Designing a minibinder for a bacterial putative pre-16S rRNA nuclease

The site on this putative pre-16S rRNA nuclease combines a greasy helical patch with charged side chains, amides and an exposed strand backbone. A binder has to cover the hydrocarbon while leaving the polar groups either paired or open to water.

The target sequence: MRIMGLDVGVKRIGIAISDPLGWTAQGHSVLHRTKLNKDLELLQQICREYEIEEIVLGYPLNMNGTVGPKAEEIKEFGKILGDYIQLPISYWDERLSTVSAQRHLIAADVSRQKRRDVIDKLAAVNILQSYLDRISNKRFDKEDNERIE

The starting minibinder, 94 residues long: NKEEEIKKEAKKILKELLKKSPEHREDVKEWVSALIDLDSAEELKVVIKQIINILASGFYRKNLKRKMFILLSESEDKEEKRVILEALEEILNQ

Predicted complex (target, then binder):
Amino acid sequence: MRIMGLDVGVKRIGIAISDPLGWTAQGHSVLHRTKLNKDLELLQQICREYEIEEIVLGYPLNMNGTVGPKAEEIKEFGKILGDYIQLPISYWDERLSTVSAQRHLIAADVSRQKRRDVIDKLAAVNILQSYLDRISNKRFDKEDNERIE
Amino acid sequence: NKEEEIKKEAKKILKELLKKSPEHREDVKEWVSALIDLDSAEELKVVIKQIINILASGFYRKNLKRKMFILLSESEDKEEKRVILEALEEILNQ
Repeated sequence: MRIMGLDVGVKRIGIAISDPLGWTAQGHSVLHRTKLNKDLELLQQICREYEIEEIVLGYPLNMNGTVGPKAEEIKEFGKILGDYIQLPISYWDERLSTVSAQRHLIAADVSRQKRRDVIDKLAAVNILQSYLDRISNKRFDKEDNERIE
Repeated sequence: NKEEEIKKEAKKILKELLKKSPEHREDVKEWVSALIDLDSAEELKVVIKQIINILASGFYRKNLKRKMFILLSESEDKEEKRVILEALEEILNQ
């Protein structure tokens, strides 16, 4: 069961993919966006290659919990993506990550393309790994399993 | 010398985290190499937190994560934060 995590930006999409058991996130690539249809084709190609069964999108709420313009764009992208690829789309609230509030600072201030690609992959891995940790805790239901070292 | 103390304590914790999370070594190596020379203490802090969140994923690593975040908050300038990434780089090259 492989899960793909996406950090969707205006110009780039950071991509992370889980191991076949869905436990650990690994950075895969950065998609440099051109046209929506081309972006979807490339994402579909990756999903077929790795036999992806679920896609997780980072969902950037405002710090006060309200839905901002970027979160609305992610919802719209997720609907289009889910219809195109025919896979379940889950959204991960980036405020549940300890670094969500500071992510925009990095993206705005990075001047080199290589650094931007690395930061996008790092963000995608954080999104996916946080999601995998959450569903792992849910799979081992009951707080006893979560407290066992 | 505060830098040296931070680096020594960071190495201790980071060795344990990497031992428990070997599958992330290649990603972390790439991230450190690309980001160690960031000029902003705020950017370095965010990067270090993101790396620690990934390395400390899973239930039993929570104590190590807390120790790293405390160490990071005691590091006030960019050079002190940079030595944390240097500690990671050194461990990854051993």

The binder's second helix laid W31, A34 and L35 across the patch formed by target V118, I119, L122 and V125, while its third helix reached target Q102, N126 and Q129. Each trial altered the best design so far, called the template, and was compared with it. All structures and binding effects here were computed, and only experiments could confirm them.

Trial 1. S57L gave a large predicted loss. In the binder's third helix, serine had rested against target Q129, and with leucine no reliable binding arrangement emerged. A bigger, nonpolar side chain may be a poor match for that polar neighbourhood.

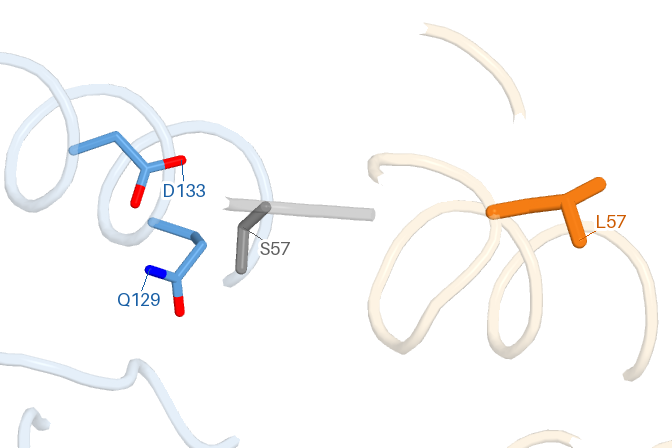
S57L is overlaid on the template's pose, with the old side chain in gray, the new one in orange and target Q129 and D133 in blue. In every panel, a dashed line is a polar contact in that particular model; only those that persist from model to model count as bonds in the text.

Trial 2. With A34E, predicted affinity was much lower. The alanine, in the second helix, had touched target V118, whereas the variant could not be placed with confidence. Glutamate probably brought too much bulk and charge against a hydrophobic surface.

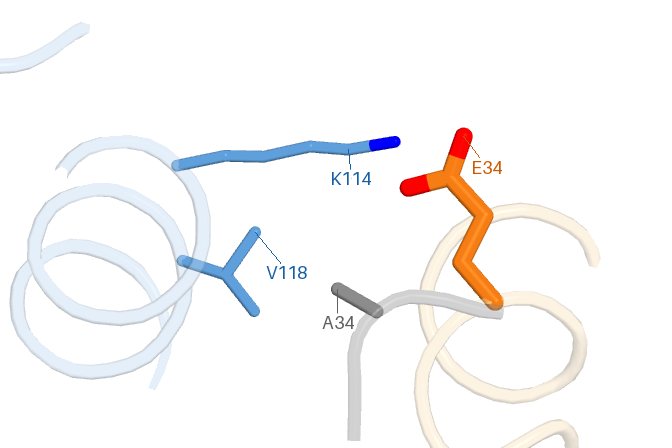
A34E is superimposed on the template's pose beside target K114 and V118.

Trial 3. L35V/E43N/S57L was expected to hurt badly, and its binding position was uncertain. E43N removed a negative charge near target D109, which seems sensible, but L35V shortened a side chain that had reached target R115, V118 and I119. S57L had already been costly alone and could have masked any benefit.

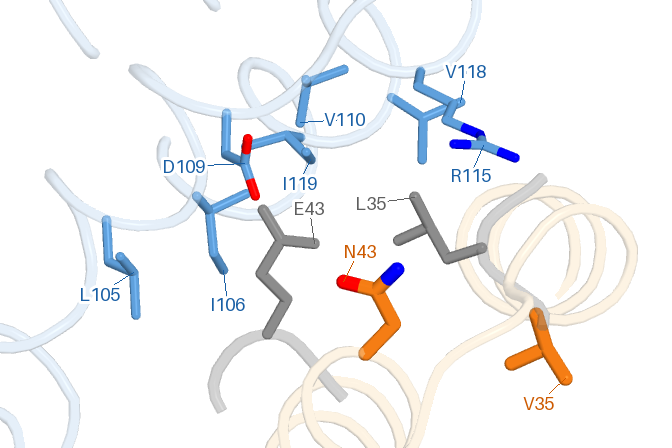
E43N and L35V are overlaid on the template's pose near target D109, R115, V118 and I119.

Trial 4. Q50M produced a predicted gain and became the template. This third-helix glutamine had lain against target L122 and N126. Methionine kept the L122 contact and reached target V99, while binder N53 formed a hydrogen bond to N126. A flexible, nonpolar chain plausibly suited those two hydrophobic neighbours better than an amide did.

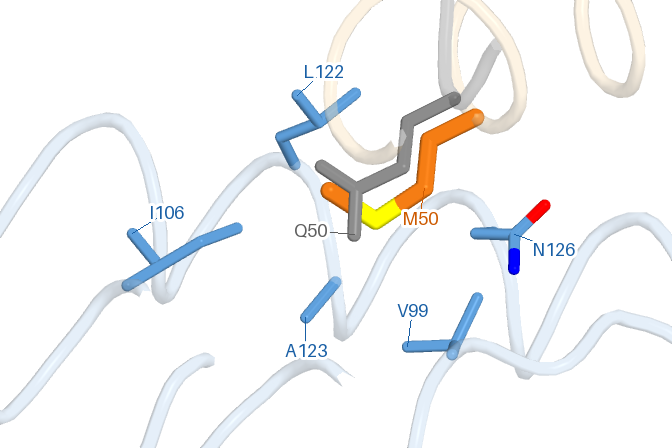
Q50M is shown among target V99, L122, A123 and N126.

Trial 5. D27N lowered predicted affinity and was dropped. The second-helix aspartate had made a hydrogen bond to the backbone of target G27; asparagine bonded to target Q26 instead. The two side chains are nearly the same size, which suggests that the strand preferred the carboxylate, a stronger hydrogen-bond acceptor.

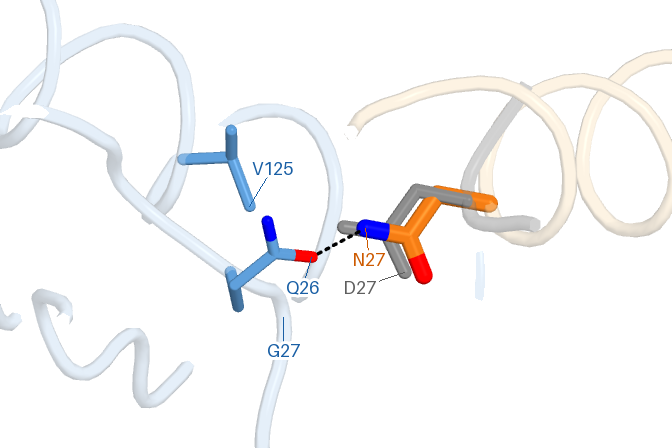
D27N appears beside target Q26, G27 and V125.

Trial 6. E23G/V46G/I54V was expected to help, and all three changes were carried forward. G23 only grazed target T24, where glutamate had rested, and G46 gave up valine's contacts with target Q102 and I106. V54 still met target V125 and N126. Elsewhere, binder H24 settled against target T24 and bonded to the A25 backbone, and the backbone of binder M50 replaced N53 as a hydrogen-bond partner for N126. Smaller side chains may have let the helices seat differently, though no single change can take the credit.

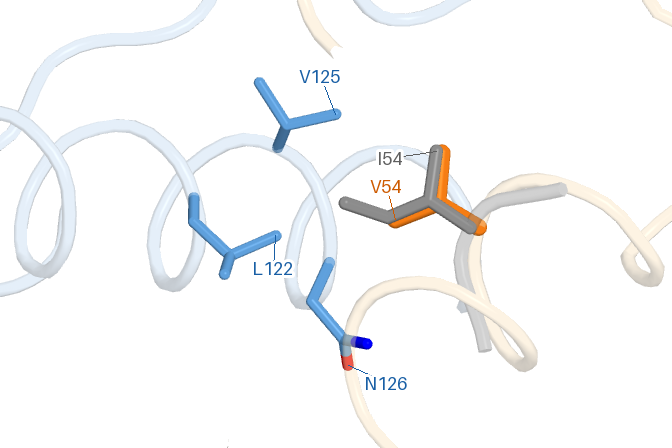
I54V is shown with target L122, V125 and N126.

Trial 7. D27T/A34E/L35D brought a steep predicted loss, with no convincing bound arrangement. It removed the aspartate that bonded to target G27 and put acids where alanine and leucine had covered target V118. Burying charge there was probably expensive, in keeping with the result for A34E alone.

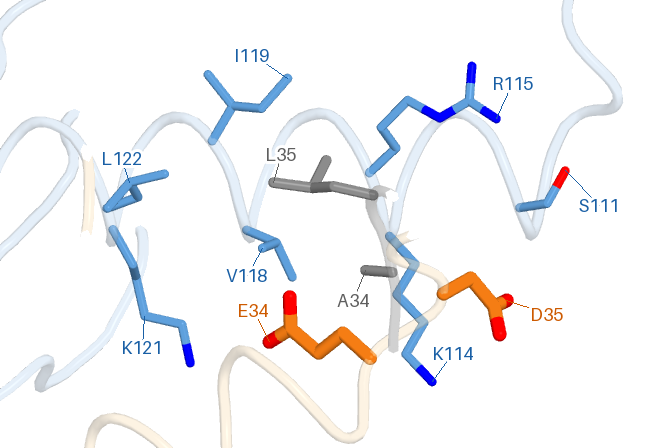
L35D and A34E are laid over the template's pose near target R115, V118 and I119.

Trial 8. Predicted affinity fell sharply with W31F/M50Q/V54I, and the complex became uncertain. Two changes restored starting residues, undoing the helpful methionine along the way. The third shrank the ring that had spanned target V118, L122 and V125. Because Q50 and I54 had been tolerated earlier, W31F was a reasonable suspect, although it was never tried alone.

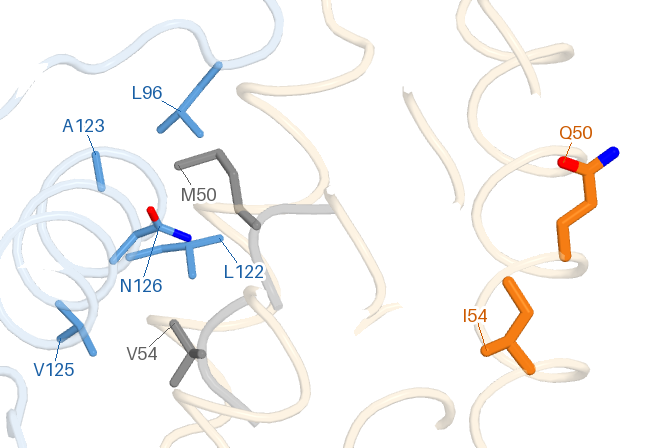
M50Q and V54I are overlaid on the template's pose with target L122, A123, V125 and N126.

Trial 9. For G23E/D27N/M50L, the predicted loss was large. E23 returned to target T24, and L50 touched target V99, Q102, L122 and N126. However, N27 lost the bond to target G27, and hydrogen bonds from binder H24 to target Q129 and binder S57 to target D133 disappeared. Leucine's packing apparently could not make up for the missing polar links.

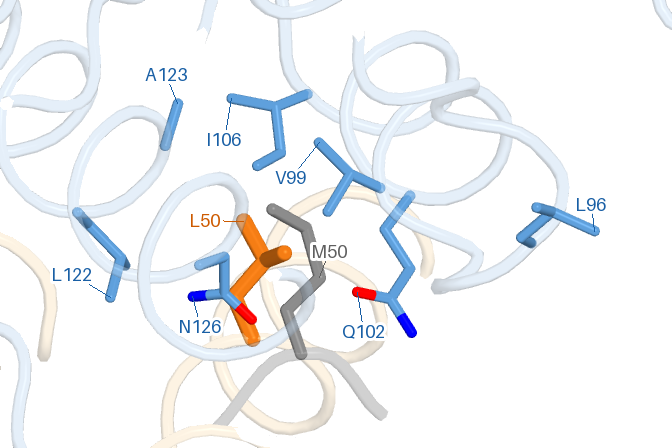
M50L is shown among target V99, Q102, L122 and N126.

Trial 10. L35F left predicted affinity about the same, so the template kept leucine. Phenylalanine met the same target residues, R115, V118 and I119, and the backbone of binder A34 gained a hydrogen bond to R115. The patch seemed to have room for a ring without rewarding it.

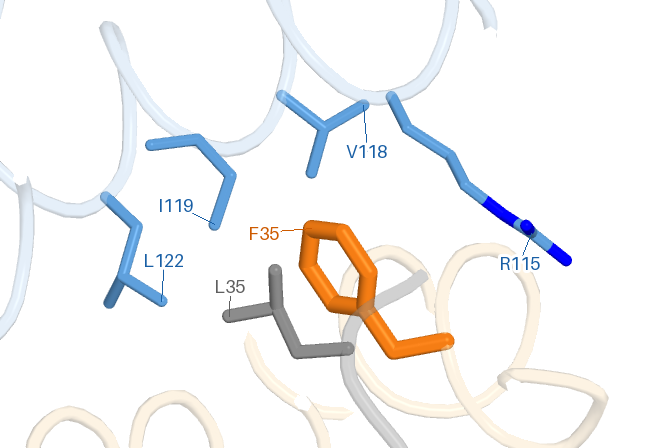
L35F appears with target R115, V118, I119 and L122.

Trial 11. W31E/E43S/S57D was expected to hurt severely, and no dependable pose was found. Glutamate replaced the tryptophan covering the hydrophobic patch, E43S shortened a residue touching target L105, and aspartate replaced the serine bonded to target D133. Lost packing and repulsion between acids were both plausible causes.

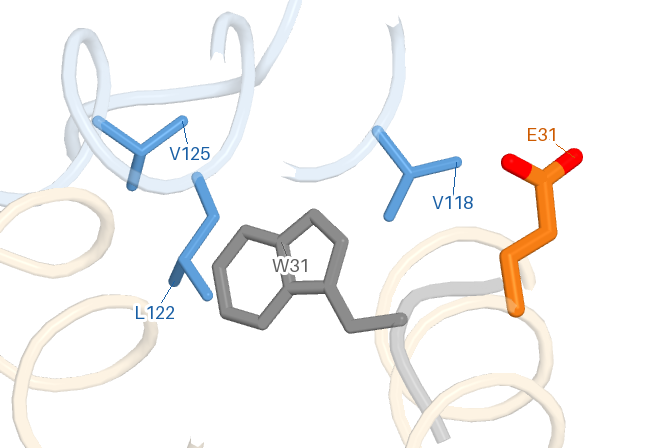
W31E is superimposed on the template's pose beside target V118, L122 and V125.

Trial 12. After D27L/E30R/L35V/V47A, predicted affinity was far lower and the binder's placement unclear. Leucine's side chain could not bond to target G27, and arginine reversed the charge that had formed a salt bridge with target K121. The other changes trimmed hydrocarbon near target I119 and L122. Any of these could have contributed.

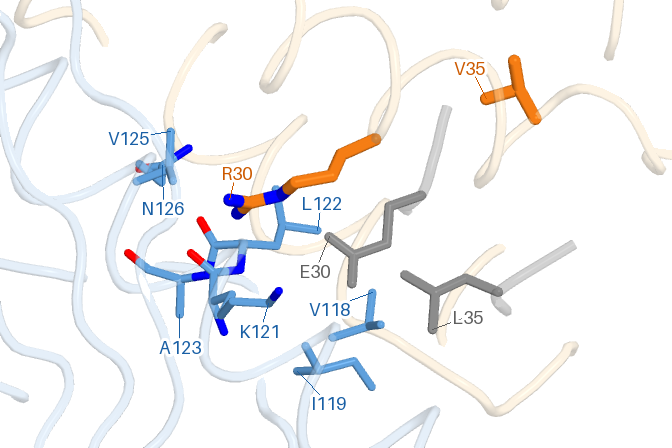
L35V and E30R are laid over the template's pose near target V118, I119, K121 and L122.

Trial 13. E30L/A34F/M50S/N53H led to a heavy predicted loss, without a well-defined complex. It removed the partner of target K121, put a large ring where alanine had fitted against target V118, and cut back the side chain touching target L122 and A123. Binder N53 had only brushed target N126, so its contacts said little about histidine's role.

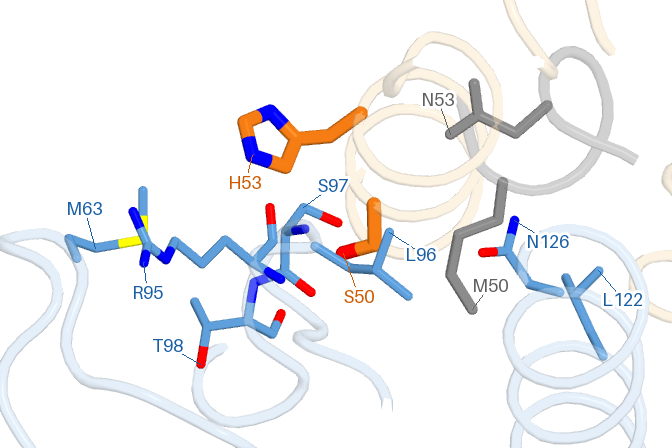
M50S and N53H are overlaid on the template's pose near target T98, L122 and N126.

Trial 14. L35F/L38M/K49F/G58K raised predicted affinity and became the template. F35 kept leucine's contacts and added target L122, while M38, in a loop, stayed against target R115, which again bonded to the backbone of binder A34. F49 met target T98, where lysine had lacked a steady partner. K58, also in a loop, turned a glancing contact with target D133 into a salt bridge and a backbone hydrogen bond. Since L35F alone had been neutral, the gain probably needed at least one of its companions.

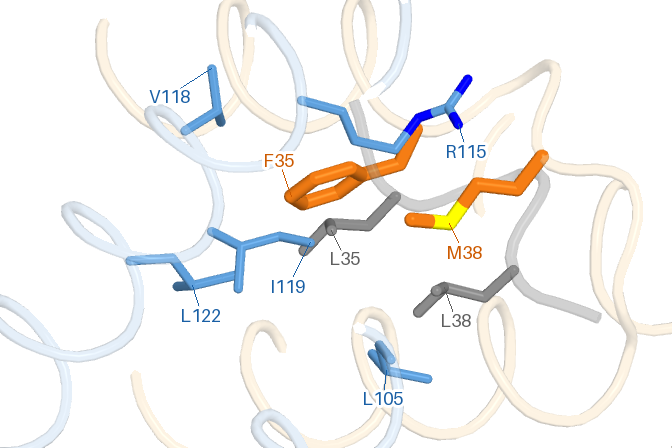
L35F and L38M are shown with target L105, R115, V118, I119 and L122.

Trial 15. F35D/N53Q/V54M caused a large predicted loss and was not kept. No trustworthy pose remained. Aspartate in place of the ring covering target V118, I119 and L122 was the likeliest cause, though methionine may also have crowded target V125 and N126. Binder N53 had made only marginal contact.

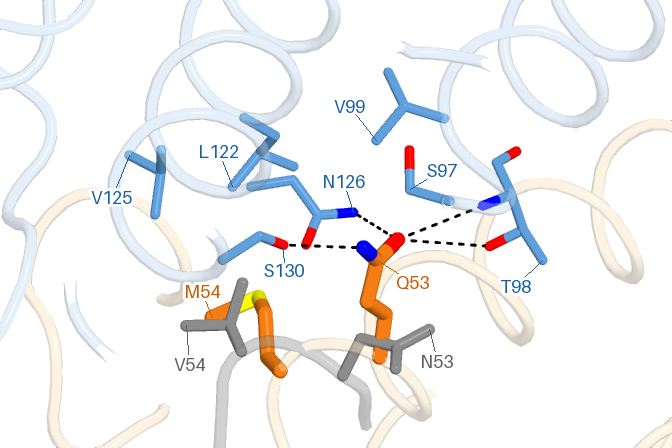
V54M and N53Q appear near target T98, V125, N126 and S130.

The best design came from trial 14 and carried E23G/L35F/L38M/V46G/K49F/Q50M/I54V/G58K. Its predicted affinity was far higher than the starting design's, and its interface was modelled with confidence.

The final sequence: NKEEEIKKEAKKILKELLKKSPGHREDVKEWVSAFIDMDSAEELKGVIFMIINVLASKFYRKNLKRKMFILLSESEDKEEKRVILEALEEILNQ

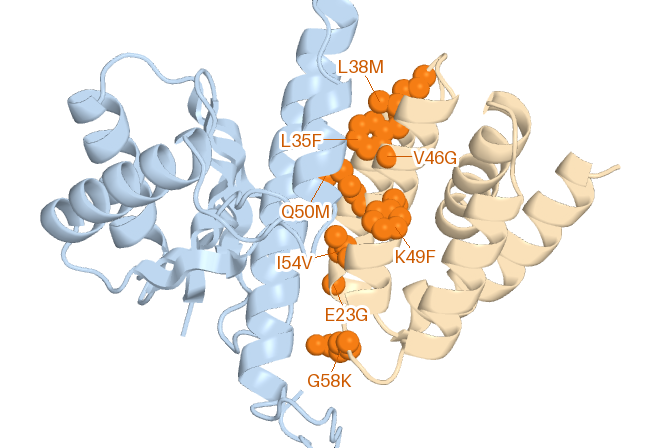
The final complex shows the target in pale blue and the binder in pale orange, with orange spheres marking side chains that differ from the start.

The predictions favored a hydrophobic centre over target V118, I119, L122 and V125. On the binder, that meant tryptophan at 31, a small alanine at 34, leucine or phenylalanine at 35, methionine at 50 and a compact nonpolar residue at 54. Around it, they favored matched polar partners: binder H24 and D27 for the target backbone at A25 and G27, E30 and D37 for target K121 and R115, and S57 and K58 for target D133.

Single changes argued against glutamate at binder position 34, asparagine at 27 and leucine at 57. Combined changes suggested, less firmly, avoiding acids at 31, 35 and 57, smaller side chains at 31 and 35, and loss of the negative charge at 30. Overall, the predictions favored covering the greasy patch with well-fitted nonpolar side chains and keeping charges at its rim, beside a partner.